# A Nanobody Against Lysine Decarboxylase, Change by Change

The surface covered here is mostly greasy, with polar groups set into it. One helix offers histidines, a tryptophan, glutamines and an isoleucine. Nearby loops add methionines and a proline, and strands at the edge contribute a leucine, another histidine and an arginine. The target is the bacterial constitutive lysine decarboxylase 2, possibly only one domain of it. Enzymes of this family convert lysine to cadaverine.

The binder is a nanobody, which meets its target mainly through three loops, CDR1 to CDR3. Residues are numbered sequentially along each chain as shown.

Target sequence: MIRQHQLPQLMLSAFDVLPEMKMTPHHAWQRQIKGEVETIELENLVGRISANMILPYPPGVPLLMPGEMITEESRAVLDFLLMLCSIGRHYPGFETDIHGAKRDEDGVYRVRVLKNDERLAR

Starting binder sequence: QVQLQESGGGLVEAGGSLRLSCLGSGLTSILFFNGWFRQAPGKEREFVASIDTLFGSTNYADSVKGRFTISRDNAKNTVYLQMSSLKPEDTAVYYCAGMDYDGDHVWGQGTQVTVSS

This is the structural model for those sequences.
Amino acid sequence: MIRQHQLPQLMLSAFDVLPEMKMTPHHAWQRQIKGEVETIELENLVGRISANMILPYPPGVPLLMPGEMITEESRAVLDFLLMLCSIGRHYPGFETDIHGAKRDEDGVYRVRVLKNDERLAR
Amino acid sequence: QVQLQESGGGLVEAGGSLRLSCLGSGLTSILFFNGWFRQAPGKEREFVASIDTLFGSTNYADSVKGRFTISRDNAKNTVYLQMSSLKPEDTAVYYCAGMDYDGDHVWGQGTQVTVSS
Repeated sequence: MIRQHQLPQLMLSAFDVLPEMKMTPHHAWQRQIKGEVETIELENLVGRISANMILPYPPGVPLLMPGEMITEESRAVLDFLLMLCSIGRHYPGFETDIHGAKRDEDGVYRVRVLKNDERLAR
Repeated sequence: QVQLQESGGGLVEAGGSLRLSCLGSGLTSILFFNGWFRQAPGKEREFVASIDTLFGSTNYADSVKGRFTISRDNAKNTVYLQMSSLKPEDTAVYYCAGMDYDGDHVWGQGTQVTVSS
């Protein structure tokens, strides 16, 4: 198991391609307050703009900021999040707390994204 | 649980200045954003200014750029909105808001600002 004080450095160095910034976090927050959000399954995140920060704890380093989008090129970030979710499903008590993602009663993790429309263009 | 309480509203003449305060209580360290919104009678609530707690970056509505300044005093758990060159169209109830790292929002009760012509 990776020691907790080393996890933030390892996570950052493991990703060759990072998510793409589509808008500032401030603009994403304004969209969210207007209700221009929807909830999707985490595994469908590629190509969608996150409404929230997504932050696994430990280590408490944000992997996705509001307004960022995971692309096919940065899919490794999503694969890492899905791996963390898989650990929690198989080993209750060893879950990583993922701020910005919620495990629903059906066991599926879901996240908030900005709605797709003409106003989402950057 | 986080609670936000506004103060500093009141009546002021056009061209005047006023400073709003937003006092946070509870686990305010979980807030990523703090901001100010306003709502005039019969109008939709609109964004005024925001500040993130991680980098201190700020954003302003076009209608207030150059006249309003948002700031945060972390030691006092307080967010400020310094308003200057006030206009009658700035008359509204001003709401302090925050968003936590889970994306949940908290709102204050609002403070009335009235700018007389």

In the starting design, CDR1 lays Phe32 and Phe33 on the target's Met53, Met65, Pro66, Pro25, His26 and Trp29. CDR2 hydrogen-bonds to His26 through Ser50 and Ser57. CDR3 brings Asp102 to His99, Asp104 to Arg112 and His105 to Trp29.

Everything said about structure or binding is a computed estimate, plausible we hope, and none of it has been measured. Each candidate is compared with the parent, meaning the best design so far.

## 1. D102N

Problem: Asp102 sits in CDR3, where its side chain hydrogen-bonds to the target's His99 and to the backbone of Gly100. Does binding to the target get worse or better with D102N?

Solution: Worse, most likely, so the parent stays. Asn102 keeps both hydrogen bonds and adds one from its own backbone to the target's Asn52, but it no longer packs against His99. The swap also removes a negative charge, which may matter beside a histidine.

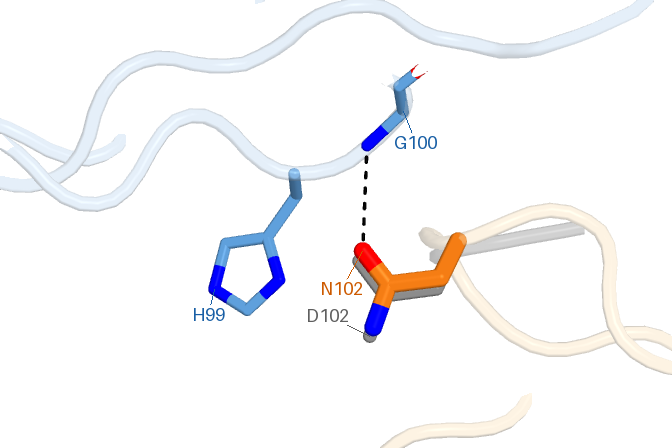
D102N close-up: old side chain gray, new one orange, and the target's His99 and Gly100 blue. Each close-up shows one of several predicted models, with close polar atoms joined by dashes; some don't hold up in repeat predictions, and the text doesn't count them.

## 2. D104Q

Problem: Asp104, also in CDR3, forms a salt bridge with the target's Arg112. Is binding preserved in the D104Q variant?

Solution: Yes, essentially preserved, by prediction; the parent is kept. Neutral Gln104 cannot form the salt bridge and finds no lasting partner. His105 also loses its hydrogen bond to the target's Trp29, while Phe55 gains packing on Met65. That new contact may offset part of the loss.

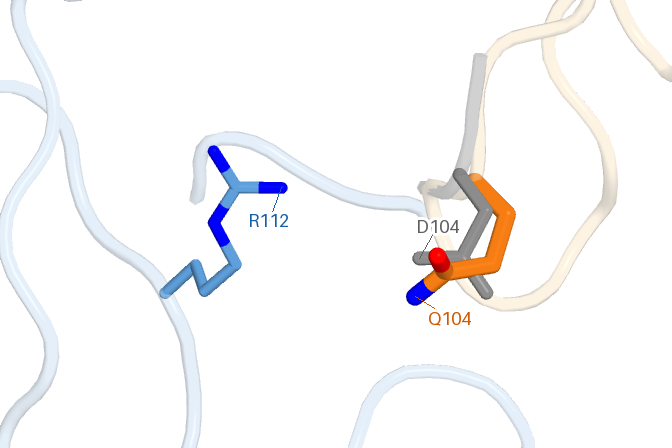
D104Q close-up, with the target's Arg112.

## 3. A97W + D104Q

Problem: Ala97 is a small CDR3 residue resting on the target's Trp29. This candidate enlarges it and repeats the previous change at 104. Evaluate the effect of A97W + D104Q on the binder's affinity for the target.

Solution: Affinity is predicted to fall by a large margin, and the parent remains. Neither new side chain can be placed with confidence, so the contacts with Trp29 and Arg112 cannot be relied on. Because D104Q alone is predicted to be about neutral, suspicion falls on A97W: a bulky indole probably does not fit where a methyl group did.

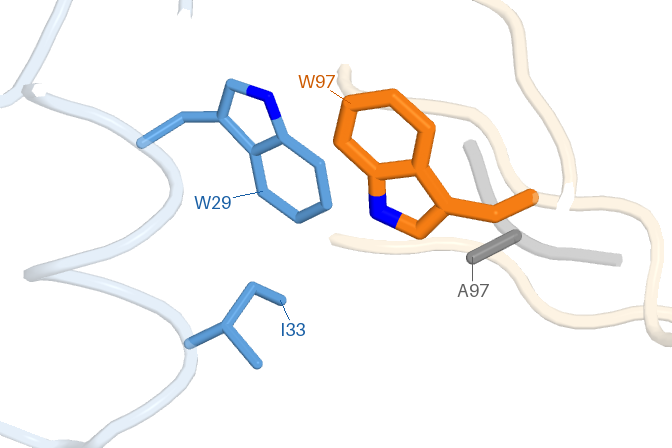
A97W close-up, with the target's Trp29 and Ile33.

## 4. F55I

Problem: Phe55 in CDR2 makes only slight contact with the target's Met65. Is the F55I variant worse at binding than the parent?

Solution: No, the two are predicted to be comparable, and the parent carries on. Ile55 loses even that slight touch. With so little contact to begin with, there was probably little to lose.

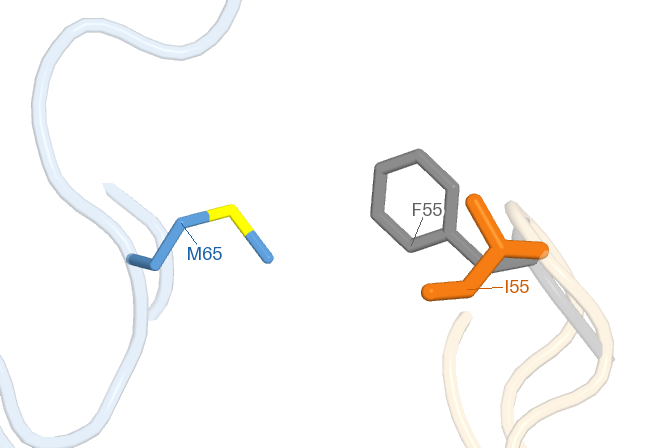
F55I close-up, with the target's Met65.

## 5. F32I + F33L

Problem: Two neighboring CDR1 aromatics change together. Phe32 packs on the target's Met53, Met65 and Pro66; Phe33 packs on Pro25, His26 and Trp29. If we swap in F32I + F33L, does the binder hold onto the target any differently?

Solution: Yes, it is predicted to hold on better, and this candidate becomes the parent. Leu33 keeps all three of its predecessor's contacts, while Ile32 keeps Met53 and Pro66 but gives up Met65. Elsewhere, His105 gains a hydrogen bond to Gln32, and Asp104 loses its salt bridge with Arg112. Smaller nonpolar side chains seem to suit this greasy patch, though the two changes cannot be credited separately.

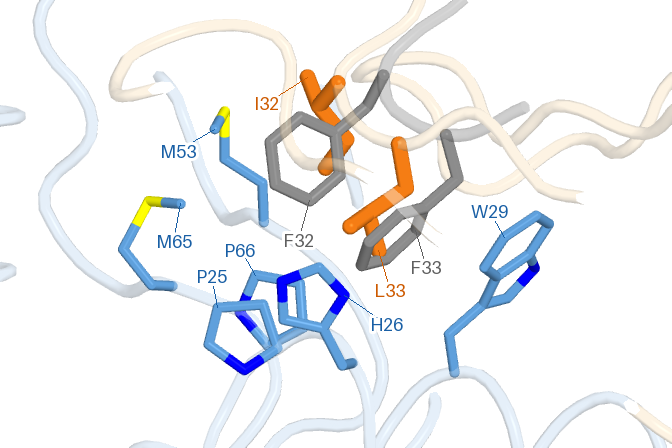
F32I and F33L close-up, with the target's Pro25, His26, Trp29, Met53, Met65 and Pro66.

## 6. L54Y

Problem: Leu54 in CDR2 has no lasting contact with the target. How would L54Y change the binder's engagement?

Solution: It is expected to weaken engagement, so the parent is unchanged. Tyr54 does reach the target, packing on Met53 and Pro62. Two hydrogen bonds disappear, however: Asn59 to Gln30 and His105 to Gln32. The larger ring may cost more in those polar contacts than it earns in packing.

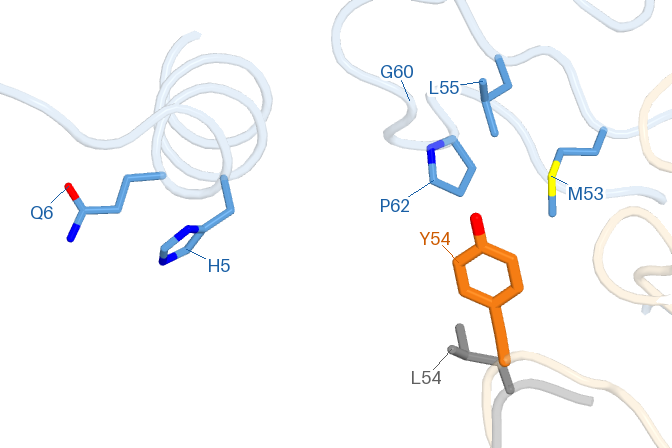
L54Y close-up, with the target's His5, Gln6, Met53, Leu55, Gly60 and Pro62.

## 7. S57Y + Y101F

Problem: Ser57 in CDR2 hydrogen-bonds to the target's His26 through both its backbone and its side chain. Tyr101 in CDR3 packs on His99. Does S57Y + Y101F make binding worse or better?

Solution: Worse, most likely, and the parent holds its place. Tyr57 keeps only the backbone hydrogen bond. Phe101 packs on Met53 and Leu55 as well as His99, while Asp102 loses its packing on His99. The lost side-chain bond at 57 may contribute, but this pair alone cannot settle which change is responsible.

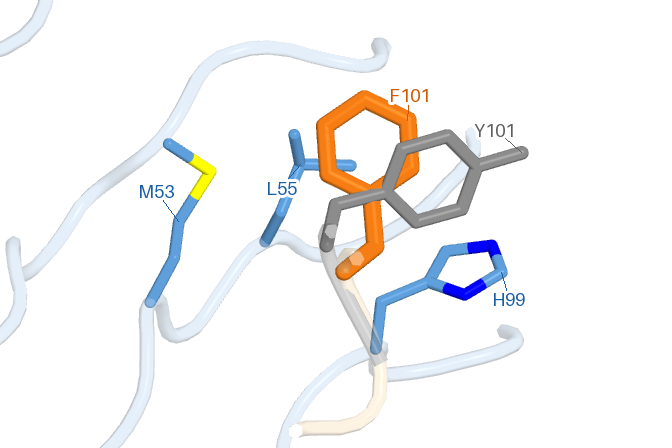
Y101F close-up, with the target's Met53, Leu55 and His99.

## 8. S57T + N59K

Problem: Position 57 changes again, this time to another small hydroxyl residue. With it goes Asn59, a CDR2 residue that packs on the target's His26 and hydrogen-bonds to Gln30. Is binding preserved in S57T + N59K?

Solution: No, it is predicted to be reduced, and the parent stays. Thr57 keeps both hydrogen bonds to His26. Lys59 packs on His26 and His27 and bonds to His27 instead of Gln30, while Asp102 loses its packing on His99. A positive charge may be unwelcome beside two histidines, but the changes were not separated.

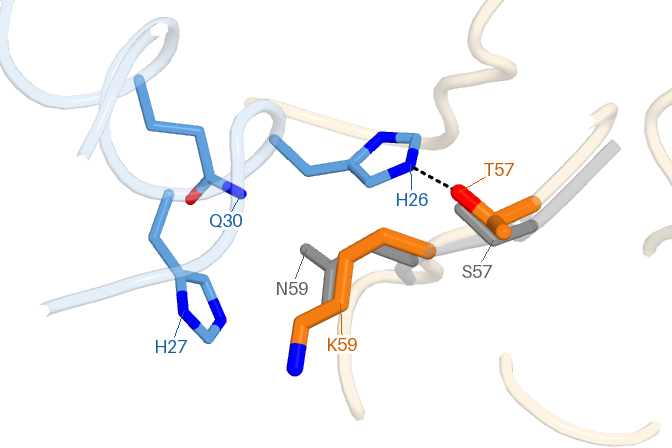
S57T and N59K close-up, with the target's His26, His27 and Gln30.

## 9. N34V

Problem: Asn34, at the end of CDR1, only grazes the target's Trp29. Evaluate the effect of N34V on affinity.

Solution: Affinity is predicted to increase, and N34V joins the parent. Val34 touches Trp29 just as lightly, so the contacts do not account for the gain. A nonpolar side chain may simply be more at ease next to tryptophan than a polar one.

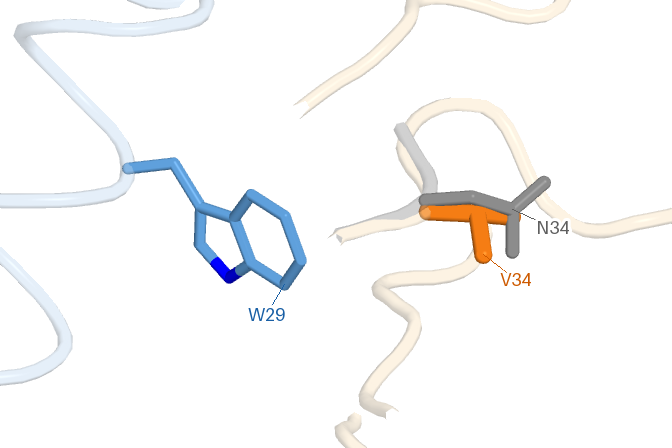
N34V close-up, with the target's Trp29.

## 10. I32V + D52G

Problem: Ile32 in CDR1 packs on the target's Met53, and Asp52 in CDR2 lightly touches His26. Is I32V + D52G worse at binding than the parent?

Solution: Yes, worse by prediction, so neither change is carried forward. Val32 still packs on Met53, Gly52 still brushes His26, and Asp104 even regains its salt bridge with Arg112. The listed contacts therefore leave the drop unexplained, and it cannot be assigned to either change.

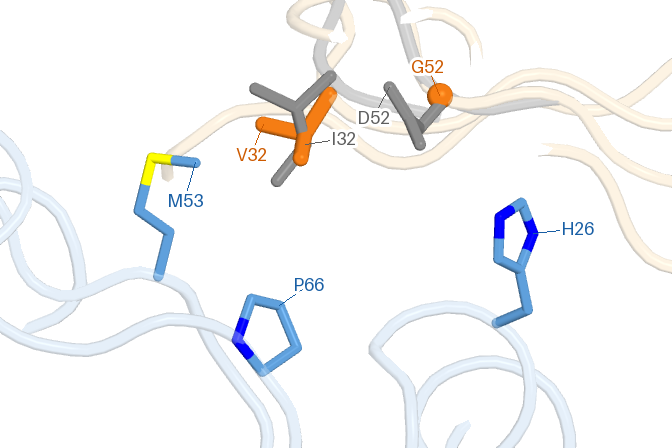
I32V and D52G close-up, with the target's His26, Met53 and Pro66.

## 11. T58R

Problem: Thr58 in CDR2 sits at the margin of the target's His26. If we swap in T58R, does the binder hold on any differently?

Solution: Not really; the prediction is much the same as before, and the parent remains. Arg58 makes the same faint contact with His26. The backbone of Gly103 loses a hydrogen bond to Arg112, with no clear predicted penalty. This edge position appears tolerant of size and charge.

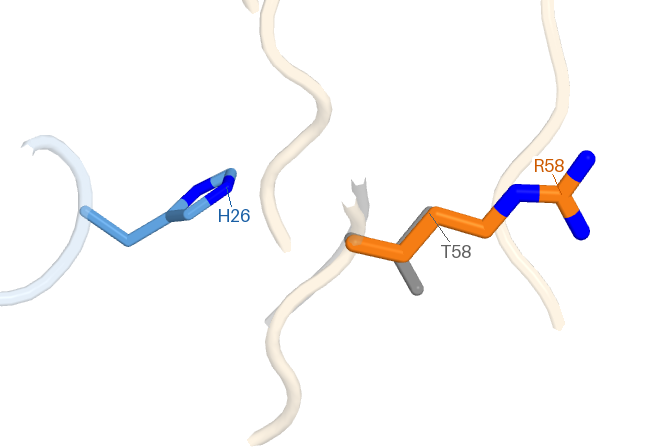
T58R close-up, with the target's His26.

## 12. V34L + D102N

Problem: Val34 gets a slightly larger nonpolar side chain, and D102N returns in a different parent. How would V34L + D102N change engagement with the target?

Solution: It is predicted to leave engagement unchanged, and the parent is retained. Leu34 grazes Trp29 as Val34 did. Asn102 keeps both the hydrogen bond and the packing on His99, whereas the earlier D102N lost that packing. This may be why it is better tolerated here, although V34L could be hiding a cost.

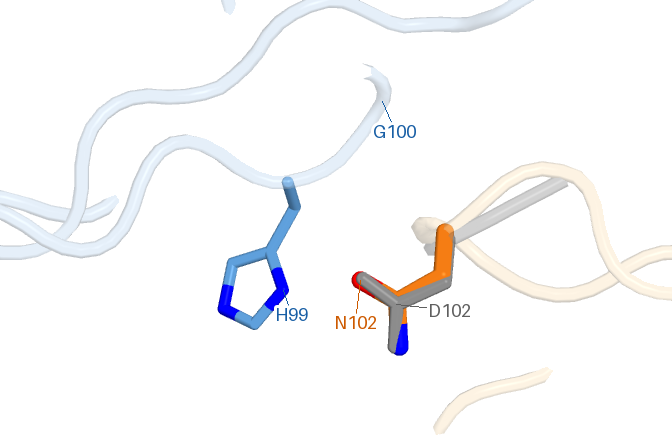
D102N close-up, with the target's His99 and Gly100.

## 13. D52F + H105N

Problem: Asp52 in CDR2 barely meets the target's His26. His105 in CDR3 packs on Trp29, Gln32 and Ile33 and hydrogen-bonds to Gln32. Does D52F + H105N make binding worse or better?

Solution: Better, most likely, and this candidate is the new parent. Phe52 packs on Pro25, Met53 and Met65, while Leu54 gains packing on Met53 and Phe55 on Met65. Asn105 gives up its predecessor's packing but hydrogen-bonds to both Trp29 and Gln32. The backbone of Gly103 adds a bond to Gln32, and Asp102 loses packing on His99. Replacing a charge with an aromatic ring plausibly suits the methionines, but the gain belongs to the pair.

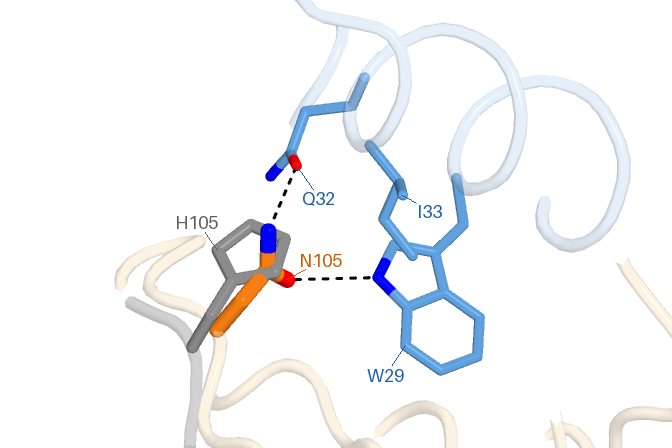
H105N close-up, with the target's Trp29, Gln32 and Ile33.

## 14. G98T + D104N

Problem: Gly98 in CDR3 touches the target's Trp29 only lightly, and Asp104 has its salt bridge with Arg112. Is binding preserved in G98T + D104N?

Solution: No, it is predicted to be reduced, and the parent stands. Thr98 makes the same light contact. Neutral Asn104 loses the salt bridge and finds no lasting partner, and Asn59 loses its hydrogen bond to Gln30. The lost charge pairing may contribute, but D104Q looked neutral in the starting design, so G98T remains a suspect too.

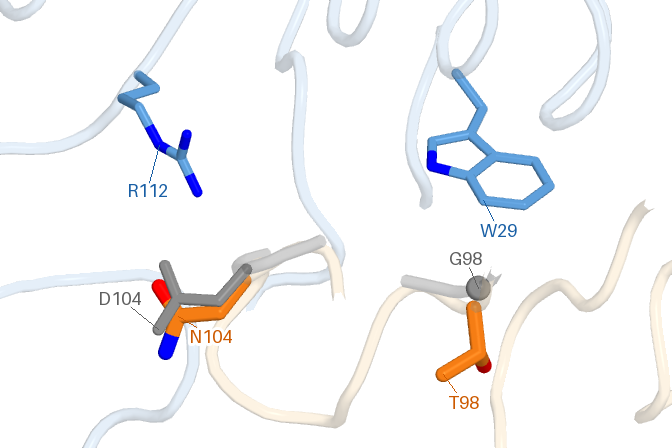
G98T and D104N close-up, with the target's Trp29 and Arg112.

## 15. Y101F

Problem: Tyr101 now packs on the target's Met53 and Leu55. Evaluate the effect of Y101F, this time alone, on affinity.

Solution: No discernible effect is predicted, and the parent is kept. Phe101 retains both contacts and adds His99. The aromatic ring seems to matter more than the hydroxyl. The result also makes S57Y the likelier culprit in the earlier pair, though the parent has changed since.

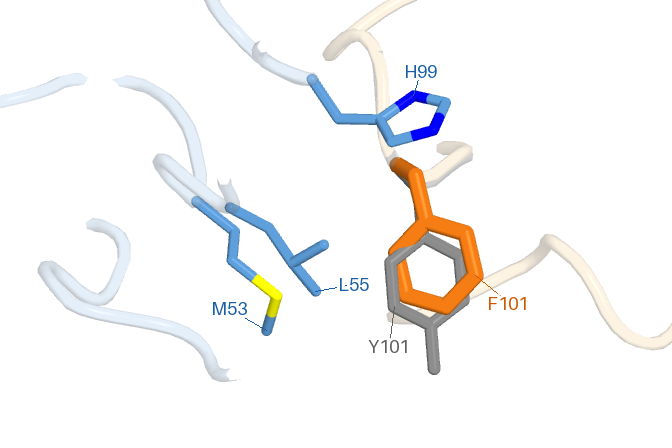
Y101F close-up, with the target's Met53, Leu55 and His99.

## 16. T58S + N59L

Problem: Thr58 still only skims the target's His26, while Asn59 packs on His26 and hydrogen-bonds to Gln30. Is T58S + N59L worse at binding than the parent?

Solution: No, they are predicted to be comparable, so the parent does not change. Ser58 behaves like Thr58. Leu59 loses the bond to Gln30 but packs on both His26 and His27, and Phe52 gains packing on His26. Nonpolar packing may make up for the missing polar contact.

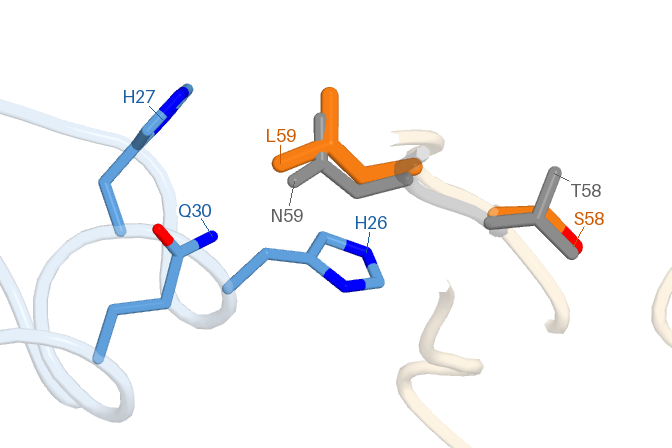
T58S and N59L close-up, with the target's His26, His27 and Gln30.

## 17. N105D

Problem: Asn105 hydrogen-bonds to the target's Trp29 and Gln32. If we swap in N105D, does the binder hold on any differently?

Solution: Not really; binding is predicted to be about the same, and the parent remains. Asp105 keeps both hydrogen bonds and packs on Ile33, while Met99 gains packing on Pro66. A similar size and preserved polar contacts probably explain the tie.

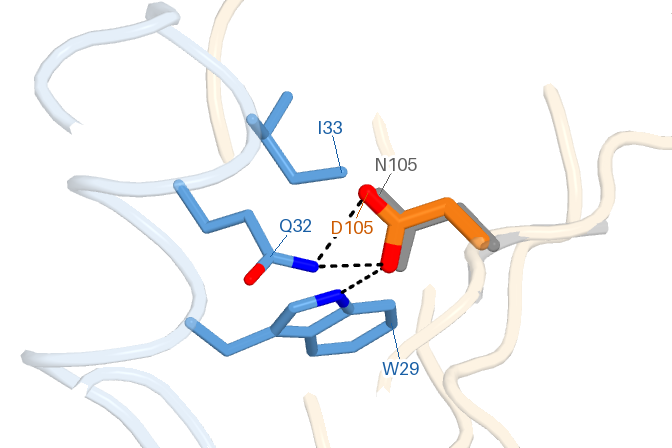
N105D close-up, with the target's Trp29, Gln32 and Ile33.

## 18. F55Y

Problem: Phe55 in CDR2 now packs on the target's Met65. How would F55Y change the binder's engagement?

Solution: It is predicted to leave engagement unchanged, and the parent is not replaced. Tyr55 still packs on Met65 and adds Ile2. The ring is preserved, and the extra contact brings no visible predicted benefit.

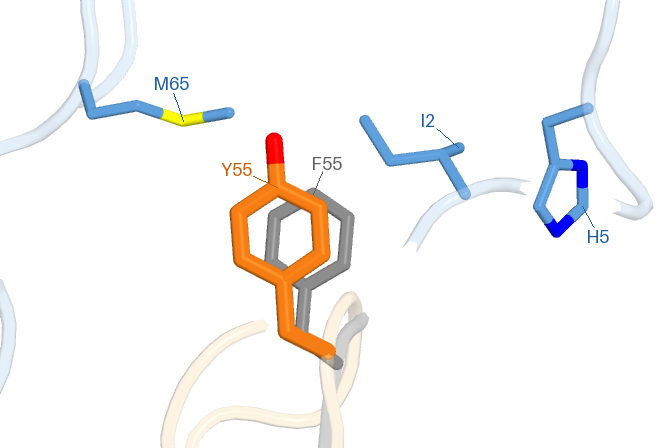
F55Y close-up, with the target's Ile2, His5 and Met65.

## The design that emerges

The overall best is the starting design with F32I + F33L + N34V + D52F + H105N. It is predicted to bind far better than the start, and its modelled interface is confident.

Final binder sequence: QVQLQESGGGLVEAGGSLRLSCLGSGLTSILILVGWFRQAPGKEREFVASIFTLFGSTNYADSVKGRFTISRDNAKNTVYLQMSSLKPEDTAVYYCAGMDYDGDNVWGQGTQVTVSS

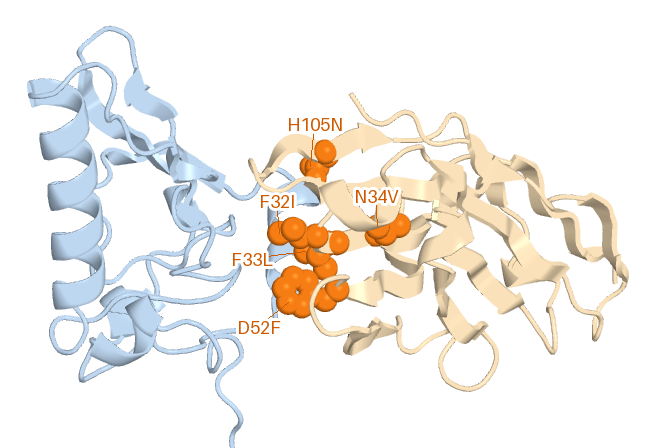
The whole final complex, target pale blue and binder pale orange, with side chains that differ from the start as orange spheres.

## What this target wants from a binder

The predictions favor a nonpolar CDR1: isoleucine at 32, leucine at 33 and valine at 34, facing the target's Met53, Pro25, His26 and Trp29. Leucine at 34 also looks acceptable. In CDR2, phenylalanine at 52 is favored against Pro25, Met53 and Met65, though it was tested only alongside H105N. Position 55 looks forgiving, and so does 58.

Small hydroxyl residues suit position 57, where serine bonds to His26; tyrosine there is best avoided. At 59, asparagine works and leucine seems tolerable, while lysine is doubtful. Leucine at 54 is preferred to tyrosine.

In CDR3, keep alanine at 97, since tryptophan there is the likely cause of the largest predicted loss. An aromatic ring serves at 101, with or without its hydroxyl. Asparagine or aspartate suits 105, bonding to Trp29 and Gln32. Aspartate is the safer choice at 102, near His99, and at 104, near Arg112, although neutral replacements at both gave mixed predictions. Above all, a new contact is not a gain in itself: L54Y added two and was still predicted to bind worse.